Tuning a minibinder against a phage gp6-like head-tail connector protein

The starting design is a 66-residue minibinder that lays two helices against its target, a phage gp6-like head-tail connector protein from Eubacteriales. All structures and binding effects described here are computed, not measured.

Target sequence: MLTADYKFYTETYHGKMEQAEFDRMAVLSSAYLDELTMGRTSGTLTADVEERAKLAFCAVADAYLLNEQGGGIASETNDGVSVTYVAGISNSKTEGRRLYEAAALFLGPTGLLYRGVR

Starting design: SRKELLIVMIRPSTDFINELTEEIIELLEAGASAEDMAEIAEKRENIAYQQEVVAYMLKKLEKENQ

Predicted structure:
Amino acid sequence: MLTADYKFYTETYHGKMEQAEFDRMAVLSSAYLDELTMGRTSGTLTADVEERAKLAFCAVADAYLLNEQGGGIASETNDGVSVTYVAGISNSKTEGRRLYEAAALFLGPTGLLYRGVR
Amino acid sequence: SRKELLIVMIRPSTDFINELTEEIIELLEAGASAEDMAEIAEKRENIAYQQEVVAYMLKKLEKENQ
Repeated sequence: MLTADYKFYTETYHGKMEQAEFDRMAVLSSAYLDELTMGRTSGTLTADVEERAKLAFCAVADAYLLNEQGGGIASETNDGVSVTYVAGISNSKTEGRRLYEAAALFLGPTGLLYRGVR
Repeated sequence: SRKELLIVMIRPSTDFINELTEEIIELLEAGASAEDMAEIAEKRENIAYQQEVVAYMLKKLEKENQ
């Protein structure tokens, strides 16, 4: 499965997650890209496509953390109203749309999001 | 577990499908201009893609239940 390490996340992608947060989100991000591309990220990738896929991995990891901080059903016992003060987290986009858009930003030009089996 | 991870991965796709469907309905109810019809077509393509992703995940889940 495709992954990006923390050094790539901070130095190339310029991500802001701490190491522990990144490690937690990395599991979800790797799984999401494998499912979204229907296994194509586990195949042979050119260097350019691989780098774009690593950028997508980082963006999806950020989106997963944002979704977690946006207050899911598990956060009902917390005052969700006070959490919604964080701009954009409780906006009209669903969690799924946020993940897809993060991935597609980098994968759109790669052909990995091609519909249909050949 | 692998089964639990797959179930968690299906939810984002179904949520996105539902959101796109609602947006299409809103455009149709508003009278669907020519520009809106192009937007609807793009949303339909995204729905079709997400349905393929869900089918892919469901096939993997069926193997986990064997």

On the binder's first helix, Leu5 rests on target Ala31, Met9 on Ala31, Tyr32 and Glu35, Pro12 on Leu99, and Phe16 on Arg97 and Tyr100. Binder Glu19 and Glu23 form salt bridges with target Arg97. On the second helix, Glu45, Ala48, Tyr49 and Glu52 gather around target Arg115, while binder Val53, Tyr56, Met57 and Lys60 cover the target's stretch from Asp34 to Met38.

Each design below is made from the template, meaning the best design so far, and compared with it. The starting design is the first template.

1. How would you classify Tyr49 to Val, Glu52 to Trp and Lys60 to Gln for affinity: enhancing, neutral or detrimental? Result: Strongly detrimental, by prediction, with no reliable bound arrangement. In the template, Tyr49 hydrogen-bonds to the backbone of target Leu36 and lies against Met38, Leu113, Tyr114 and Arg115, a span that valine probably cannot cover. Binder Glu52's hydrogen bond to the target Gly116 backbone is also at risk, and Gln60 cannot keep the salt bridges to target Asp34 and Glu35.

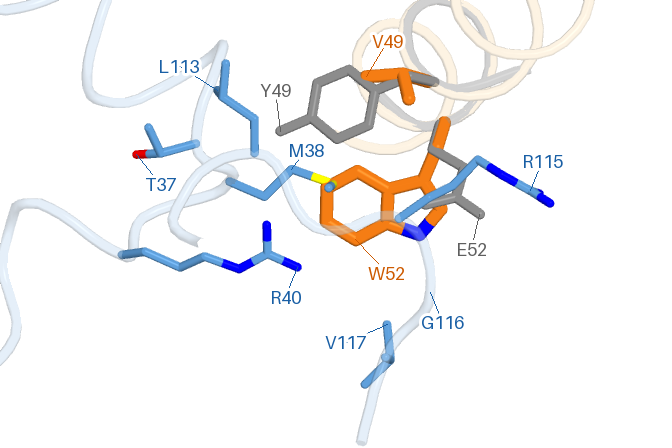
Tyr49 to Val and Glu52 to Trp are overlaid on the template's pose near target Met38, Leu113 and Arg115, with old side chains gray, new ones orange and target residues blue. In every panel, a dashed line is a polar contact in that particular model; the text counts only contacts that most of the models share.

2. Lys43 to Glu with Tyr56 to Lys: good idea or bad idea for binding? Result: Bad idea; predicted binding drops steeply. Binder Lys43 sits near the like charge of target Arg97, so glutamate looks attractive there, yet the design cannot be placed with confidence. Losing the Tyr56 ring from target Glu35 and Met38 may outweigh any benefit, though the two effects cannot be separated.

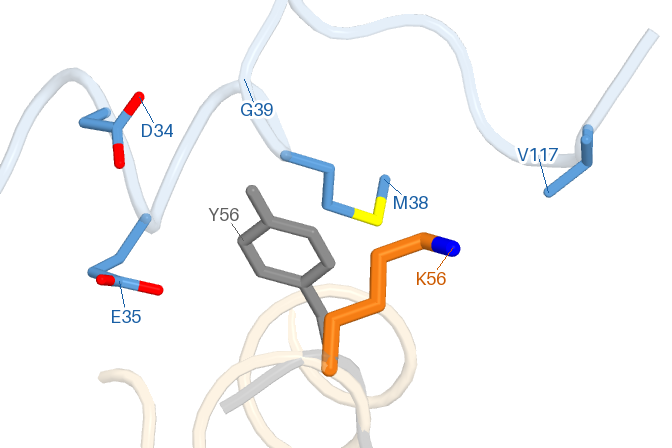
Tyr56 to Lys is overlaid on the template's pose beside target Asp34, Glu35 and Met38.

3. Would you expect Glu19 to Asp and Lys60 to Glu to destabilise the complex? Result: Yes, it is predicted to be greatly destabilised, and its geometry becomes uncertain. Binder position 60 now presents a negative charge to target Asp34 and Glu35, plausibly turning attraction into repulsion. The shorter Asp19 may also fall short of target Thr94 and Arg97.

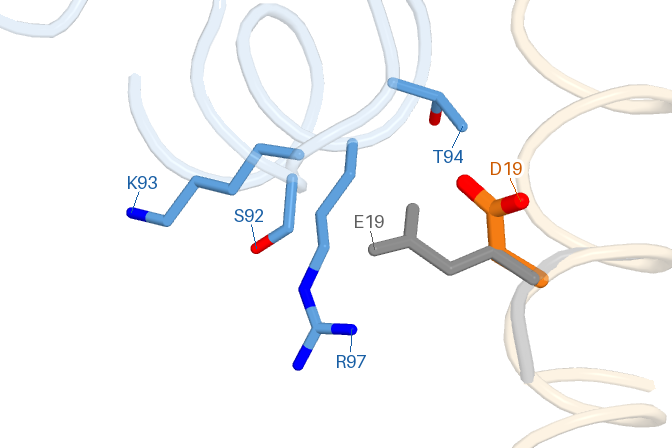
Glu19 to Asp is overlaid on the template's pose near target Lys93, Thr94 and Arg97.

4. If the template acquires Glu45 to Leu and Val53 to His, which way does binding move? Result: Far downward, in the prediction, and no dependable complex emerges. Leucine cannot reproduce binder Glu45's salt bridge to target Arg115. Histidine, larger and more polar than valine, may fit poorly against target Leu36.

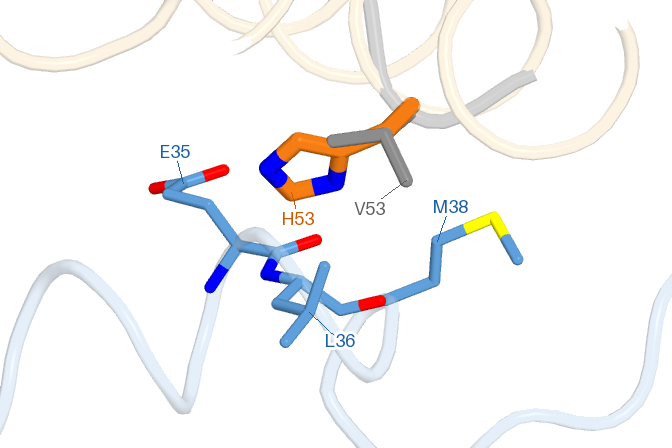
Val53 to His is overlaid on the template's pose beside target Glu35, Leu36 and Met38.

5. Are Ser13 to Thr and Leu58 to Lys together enhancing, neutral or detrimental? Result: Strongly enhancing for predicted affinity, and this design becomes the template. Neither position holds a steady contact with the target, before or after. Elsewhere, binder Leu6 gains contact with target Glu35, Phe16 with Gly96 and Asn46 with Tyr100, while binder Pro12 leaves target Leu99. The helices may settle a little differently, but direct contacts do not explain the gain, and neither substitution can be credited alone.

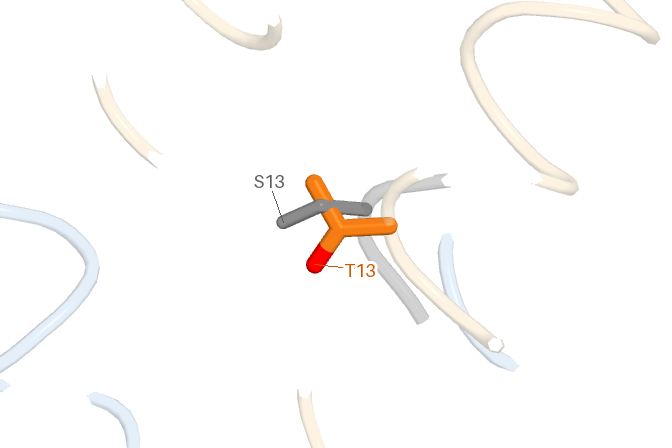
Ser13 to Thr is shown with no target residue close enough to be drawn.

6. Is Tyr56 to Leu with Met57 to Arg a good or a bad idea for binding? Result: Bad idea; modelled binding falls a long way, leaving the binder's placement unclear. Both original residues lean on target Glu35, and Tyr56 also touches target Met38 and hydrogen-bonds to its backbone. Leucine cannot make that bond, and any attraction between the new arginine and Glu35 apparently fails to compensate.

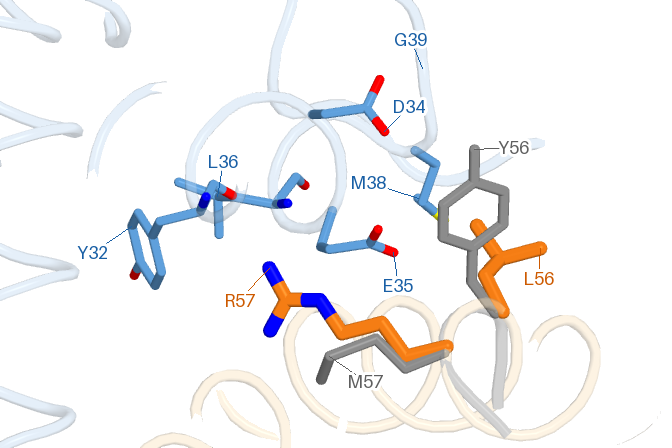
Tyr56 to Leu and Met57 to Arg are overlaid on the template's pose near target Tyr32, Glu35 and Met38.

7. Would Glu23 to Gln, Lys43 to Gln and Tyr49 to Glu destabilise the complex? Result: Yes, severely, according to the prediction, which finds no convincing fit. The glutamines remove both a salt bridge and a like-charge encounter with target Arg97. Binder Glu49 puts a charge where a ring lay against target Met38, Leu113 and Tyr114, probably a poor exchange even with target Arg115 nearby.

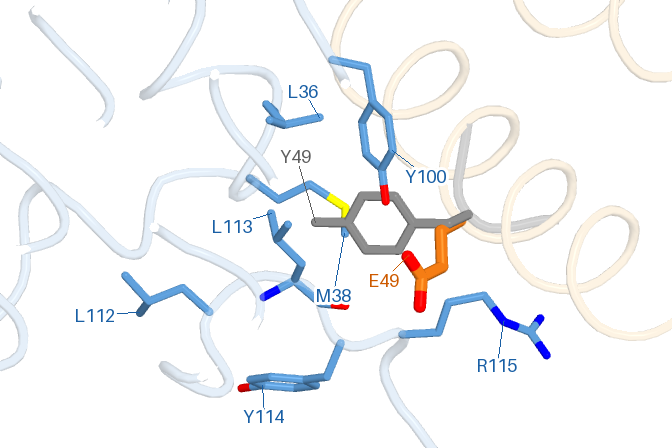
Tyr49 to Glu is overlaid on the template's pose among target Leu36, Met38, Leu113, Tyr114 and Arg115.

8. Suppose the template takes on Glu19 to Gln, Tyr49 to Gln and Glu52 to Asp: where does binding go? Result: Sharply downward, as computed, with no trustworthy bound structure. Gln49 is uncharged but still lacks tyrosine's broad ring. Binder Asp52 has less reach toward target Met38 and Arg115, and Gln19 gives up the charge that pairs with target Arg97. Any of these could contribute.

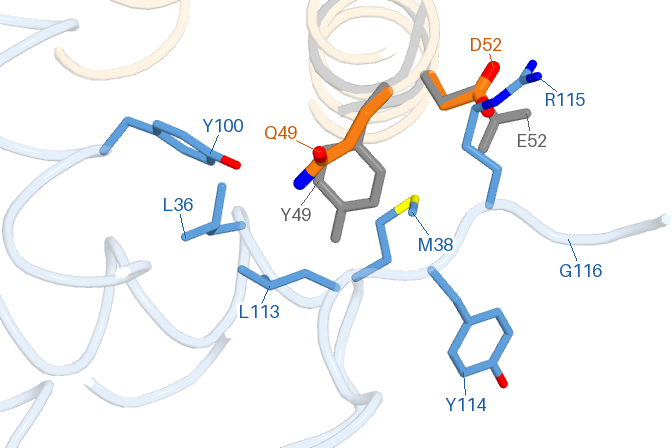
Tyr49 to Gln and Glu52 to Asp are overlaid on the template's pose near target Met38, Tyr114 and Arg115.

9. How would you classify Leu6 to Thr with Phe16 to Ala: enhancing, neutral or detrimental? Result: Highly detrimental to predicted affinity. Binder Thr6 stays against target Glu35 and adds a hydrogen bond to it, while Ala16 still touches target Gly96 and Arg97 but no longer reaches Tyr100. New contacts from binder Arg2, Leu5 and Tyr49 to target Met1, Ala31 and Leu36, respectively, do not rescue the design. The lost aromatic contact is the likeliest cause, although it is not tested alone.

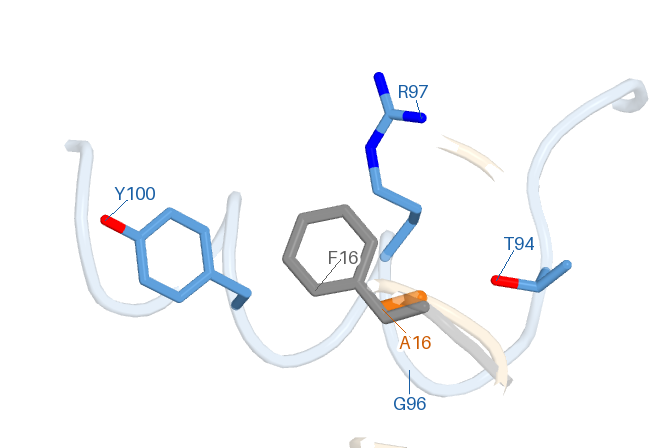
Phe16 to Ala is shown with target Thr94, Gly96, Arg97 and Tyr100.

10. Glu23 to Arg, Glu45 to Asp and Asn46 to Glu: good idea or bad idea? Result: Bad idea; predicted binding drops, though less drastically than in the earlier losses. Binder Arg23 loses the salt bridge to target Arg97, Asp45 loses the one to Arg115, and Glu46 only grazes target Tyr100. Binder Lys43 no longer sits close to Arg97, but that relief seems insufficient. Since Asp45 keeps its charge, side-chain length probably matters there.

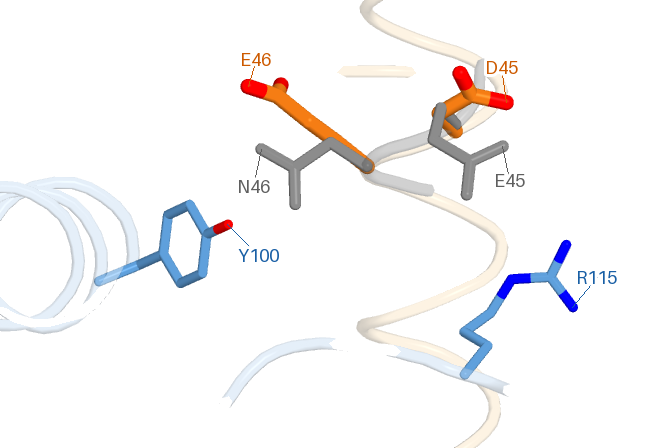
Glu45 to Asp and Asn46 to Glu are shown with target Tyr100 and Arg115.

11. Do you expect Leu20 to Val and Met57 to Leu to destabilise the complex? Result: Yes, a large loss of stability is predicted, and the binder finds no clear seat. In the template, Leu20 merely brushes target Arg97, and Met57 lies on target Glu35. Valine suits helices less well than leucine, and leucine is less flexible than methionine, but these modest contacts do not explain so large a loss.

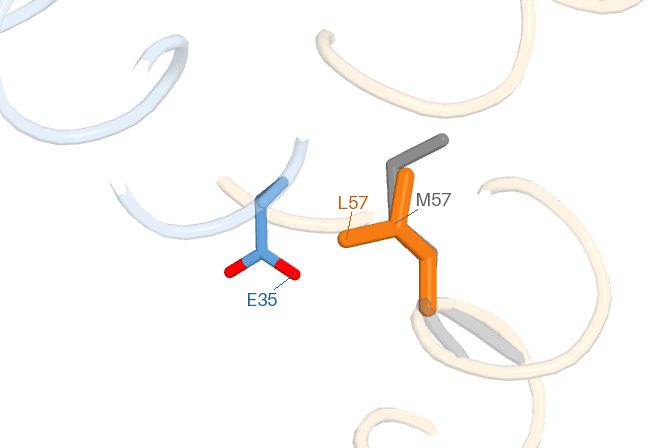
Met57 to Leu is overlaid on the template's pose beside target Glu35.

12. With Tyr49 to Asn and Tyr56 to Trp in the template, which direction would binding move? Result: Far downward, the prediction suggests, with the bound arrangement left unresolved. Binder Asn49 is probably too short to bridge the target's Leu36 backbone and its loop from Leu113 to Arg115. Binder Trp56 remains aromatic, but it is bulkier and lacks tyrosine's hydroxyl for bonding to the target Met38 backbone.

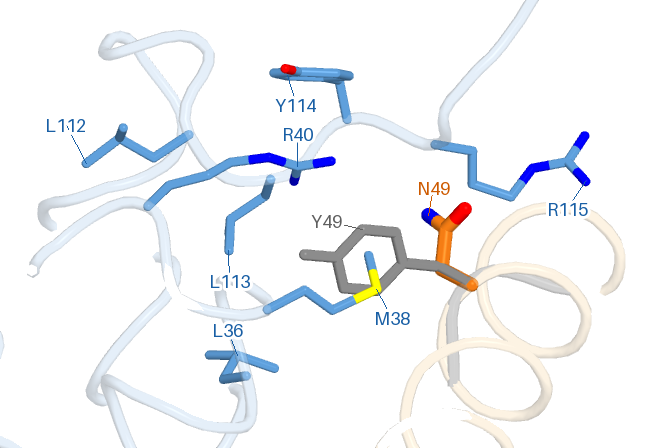
Tyr49 to Asn is overlaid on the template's pose among target Leu36, Met38, Leu113 and Arg115.

13. Is the combination of Phe16 to Gln, Glu19 to Gln and Tyr49 to Leu enhancing, neutral or detrimental? Result: Very detrimental to computed affinity, and no credible complex appears. The binder gives up an aromatic ring on each helix, one facing target Tyr100 and the other target Met38 and Tyr114, along with a charge beside target Arg97. Leu49 is hydrophobic but cannot hydrogen-bond to target Leu36; its share of the loss is unknown.

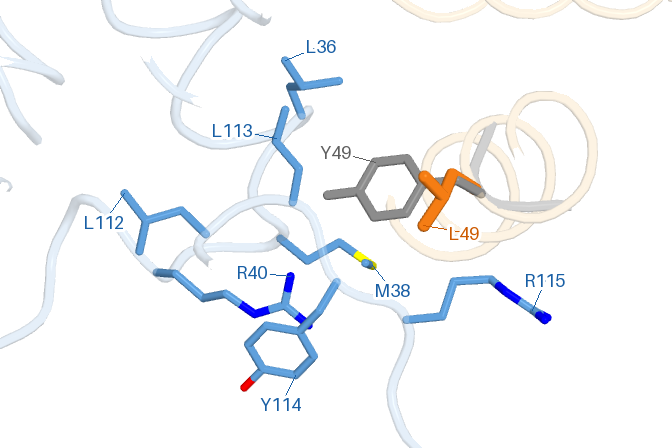
Tyr49 to Leu is overlaid on the template's pose among target Leu36, Met38, Tyr114 and Arg115.

14. What about Glu19 to Val with Ala48 to Glu, good idea or bad? Result: Neither, really. Predicted binding holds about steady, and the template is kept. Binder Val19 touches target Lys93 but loses the hydrogen bond to Thr94 and the salt bridge to Arg97. Meanwhile, binder Glu48 turns a simple contact with target Arg115 into a salt bridge. The gain may offset the loss, or both may be small.

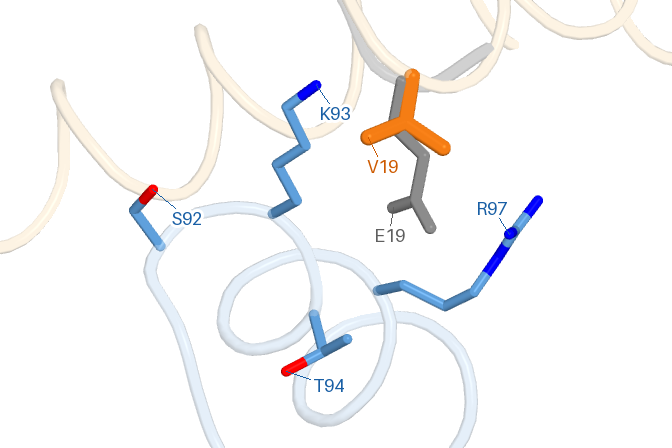
Glu19 to Val is shown with target Ser92, Lys93, Thr94 and Arg97.

15. Would you expect Arg2 to Leu and Glu23 to Ser to make the complex less stable? Result: Yes, much less stable by prediction, with no well-defined placement. Serine cannot keep binder Glu23's salt bridge to target Arg97. Binder Arg2 has no steady partner in the template, though its charge may favor the acidic patch at target Asp34 and Glu35.

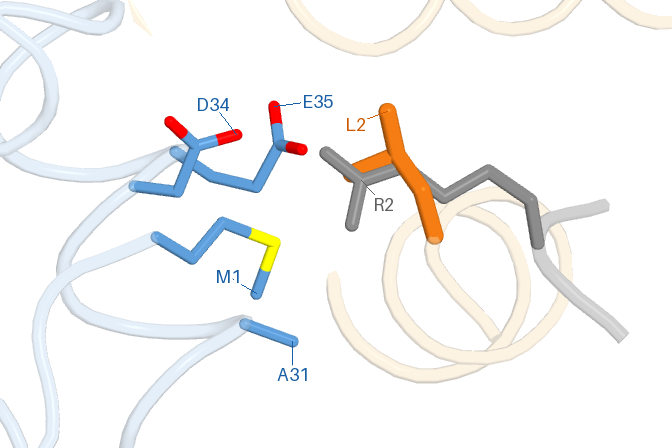
Arg2 to Leu is overlaid on the template's pose near target Met1, Ala31, Asp34 and Glu35.

16. If Leu20 to Gln, Asn46 to Tyr and Glu52 to Val enter the template, which way does binding shift? Result: Steeply downward, as modelled, and the binder's position becomes doubtful. Binder Tyr46 may crowd target Tyr100, where the smaller asparagine fits. Val52 offers neither length nor charge to target Arg115, and Gln20 places a polar group at the fringe of the contact with target Arg97.

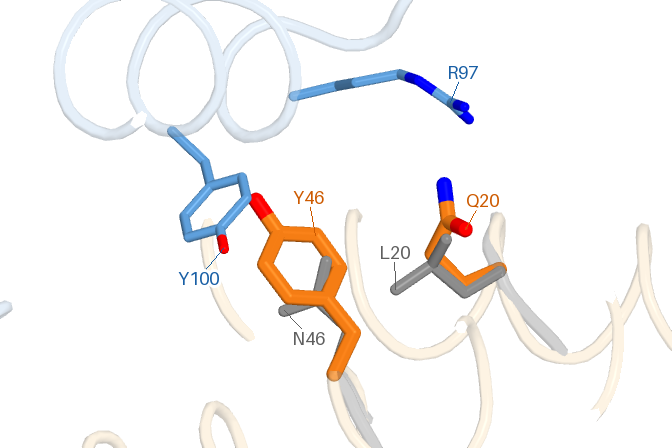
Asn46 to Tyr and Leu20 to Gln are overlaid on the template's pose beside target Arg97 and Tyr100.

17. How would you classify Pro12 to Met, Lys43 to His and Lys63 to Ala: enhancing, neutral or detrimental? Result: Strongly enhancing, by prediction, and this design becomes the template. Where binder Pro12 only skims target Glu95 and Gly96, Met12 settles against Glu95 and Leu99, and removing proline may also steady the helix. Binder His43 makes no steady contact, ending the like-charge encounter with target Arg97, and position 63 has no steady partner before or after. Binder Val53 also gains contact with target Met38. The credit belongs to the substitutions as a group.

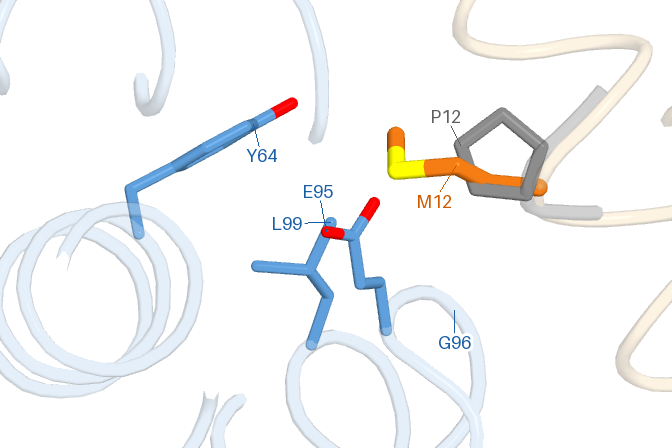
Pro12 to Met is shown with target Tyr64, Glu95, Gly96 and Leu99.

The best design overall is design 17, which carries Ser13 to Thr and Leu58 to Lys from design 5, plus Pro12 to Met, Lys43 to His and Lys63 to Ala. It is predicted to bind far better than the starting design, and its interface is modelled with confidence.

Final design: SRKELLIVMIRMTTDFINELTEEIIELLEAGASAEDMAEIAEHRENIAYQQEVVAYMKKKLEAENQ

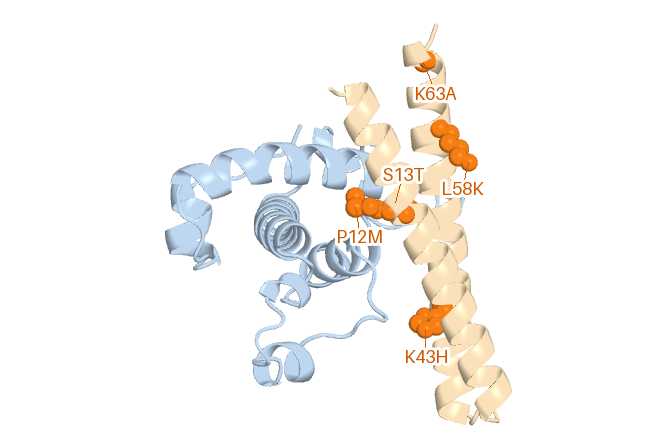
The whole final complex is shown with the target pale blue, the binder pale orange and the side chains that differ from the start as orange spheres.

Against this target, the predictions favor aromatic anchors on both binder helices: Phe16 against target Gly96, Arg97 and Tyr100; Tyr49 between the target's Leu36 backbone, Met38 and the loop from Leu113 to Arg115; and Tyr56 over target Glu35 and Met38. Nonpolar side chains fill in around them, with binder Met12 on target Glu95 and Leu99, and binder Leu6, Met9, Val53 and Met57 along the target's stretch from Ala31 to Met38. A compact Asn46 on the binder meets target Tyr100.

They also favor matched charges. In the final design, binder Arg2 and Lys60 pair with target Asp34 and Glu35, binder Glu19 and Glu23 with target Arg97, and binder Glu52 with target Arg115. Glu19 appears replaceable, at least by valine when Glu48 comes with it.

The predictions argue against stripping the aromatic rings, shortening the binder's glutamates, adding bulk at positions 46 and 53, or placing an acid at 60 or a base at 23. Proline at 12 and lysine at 43 may also be worth avoiding, although replacing Lys43 does not rescue designs that lose a tyrosine anchor. Every design changes several residues at once, so each of these single-position preferences remains an inference.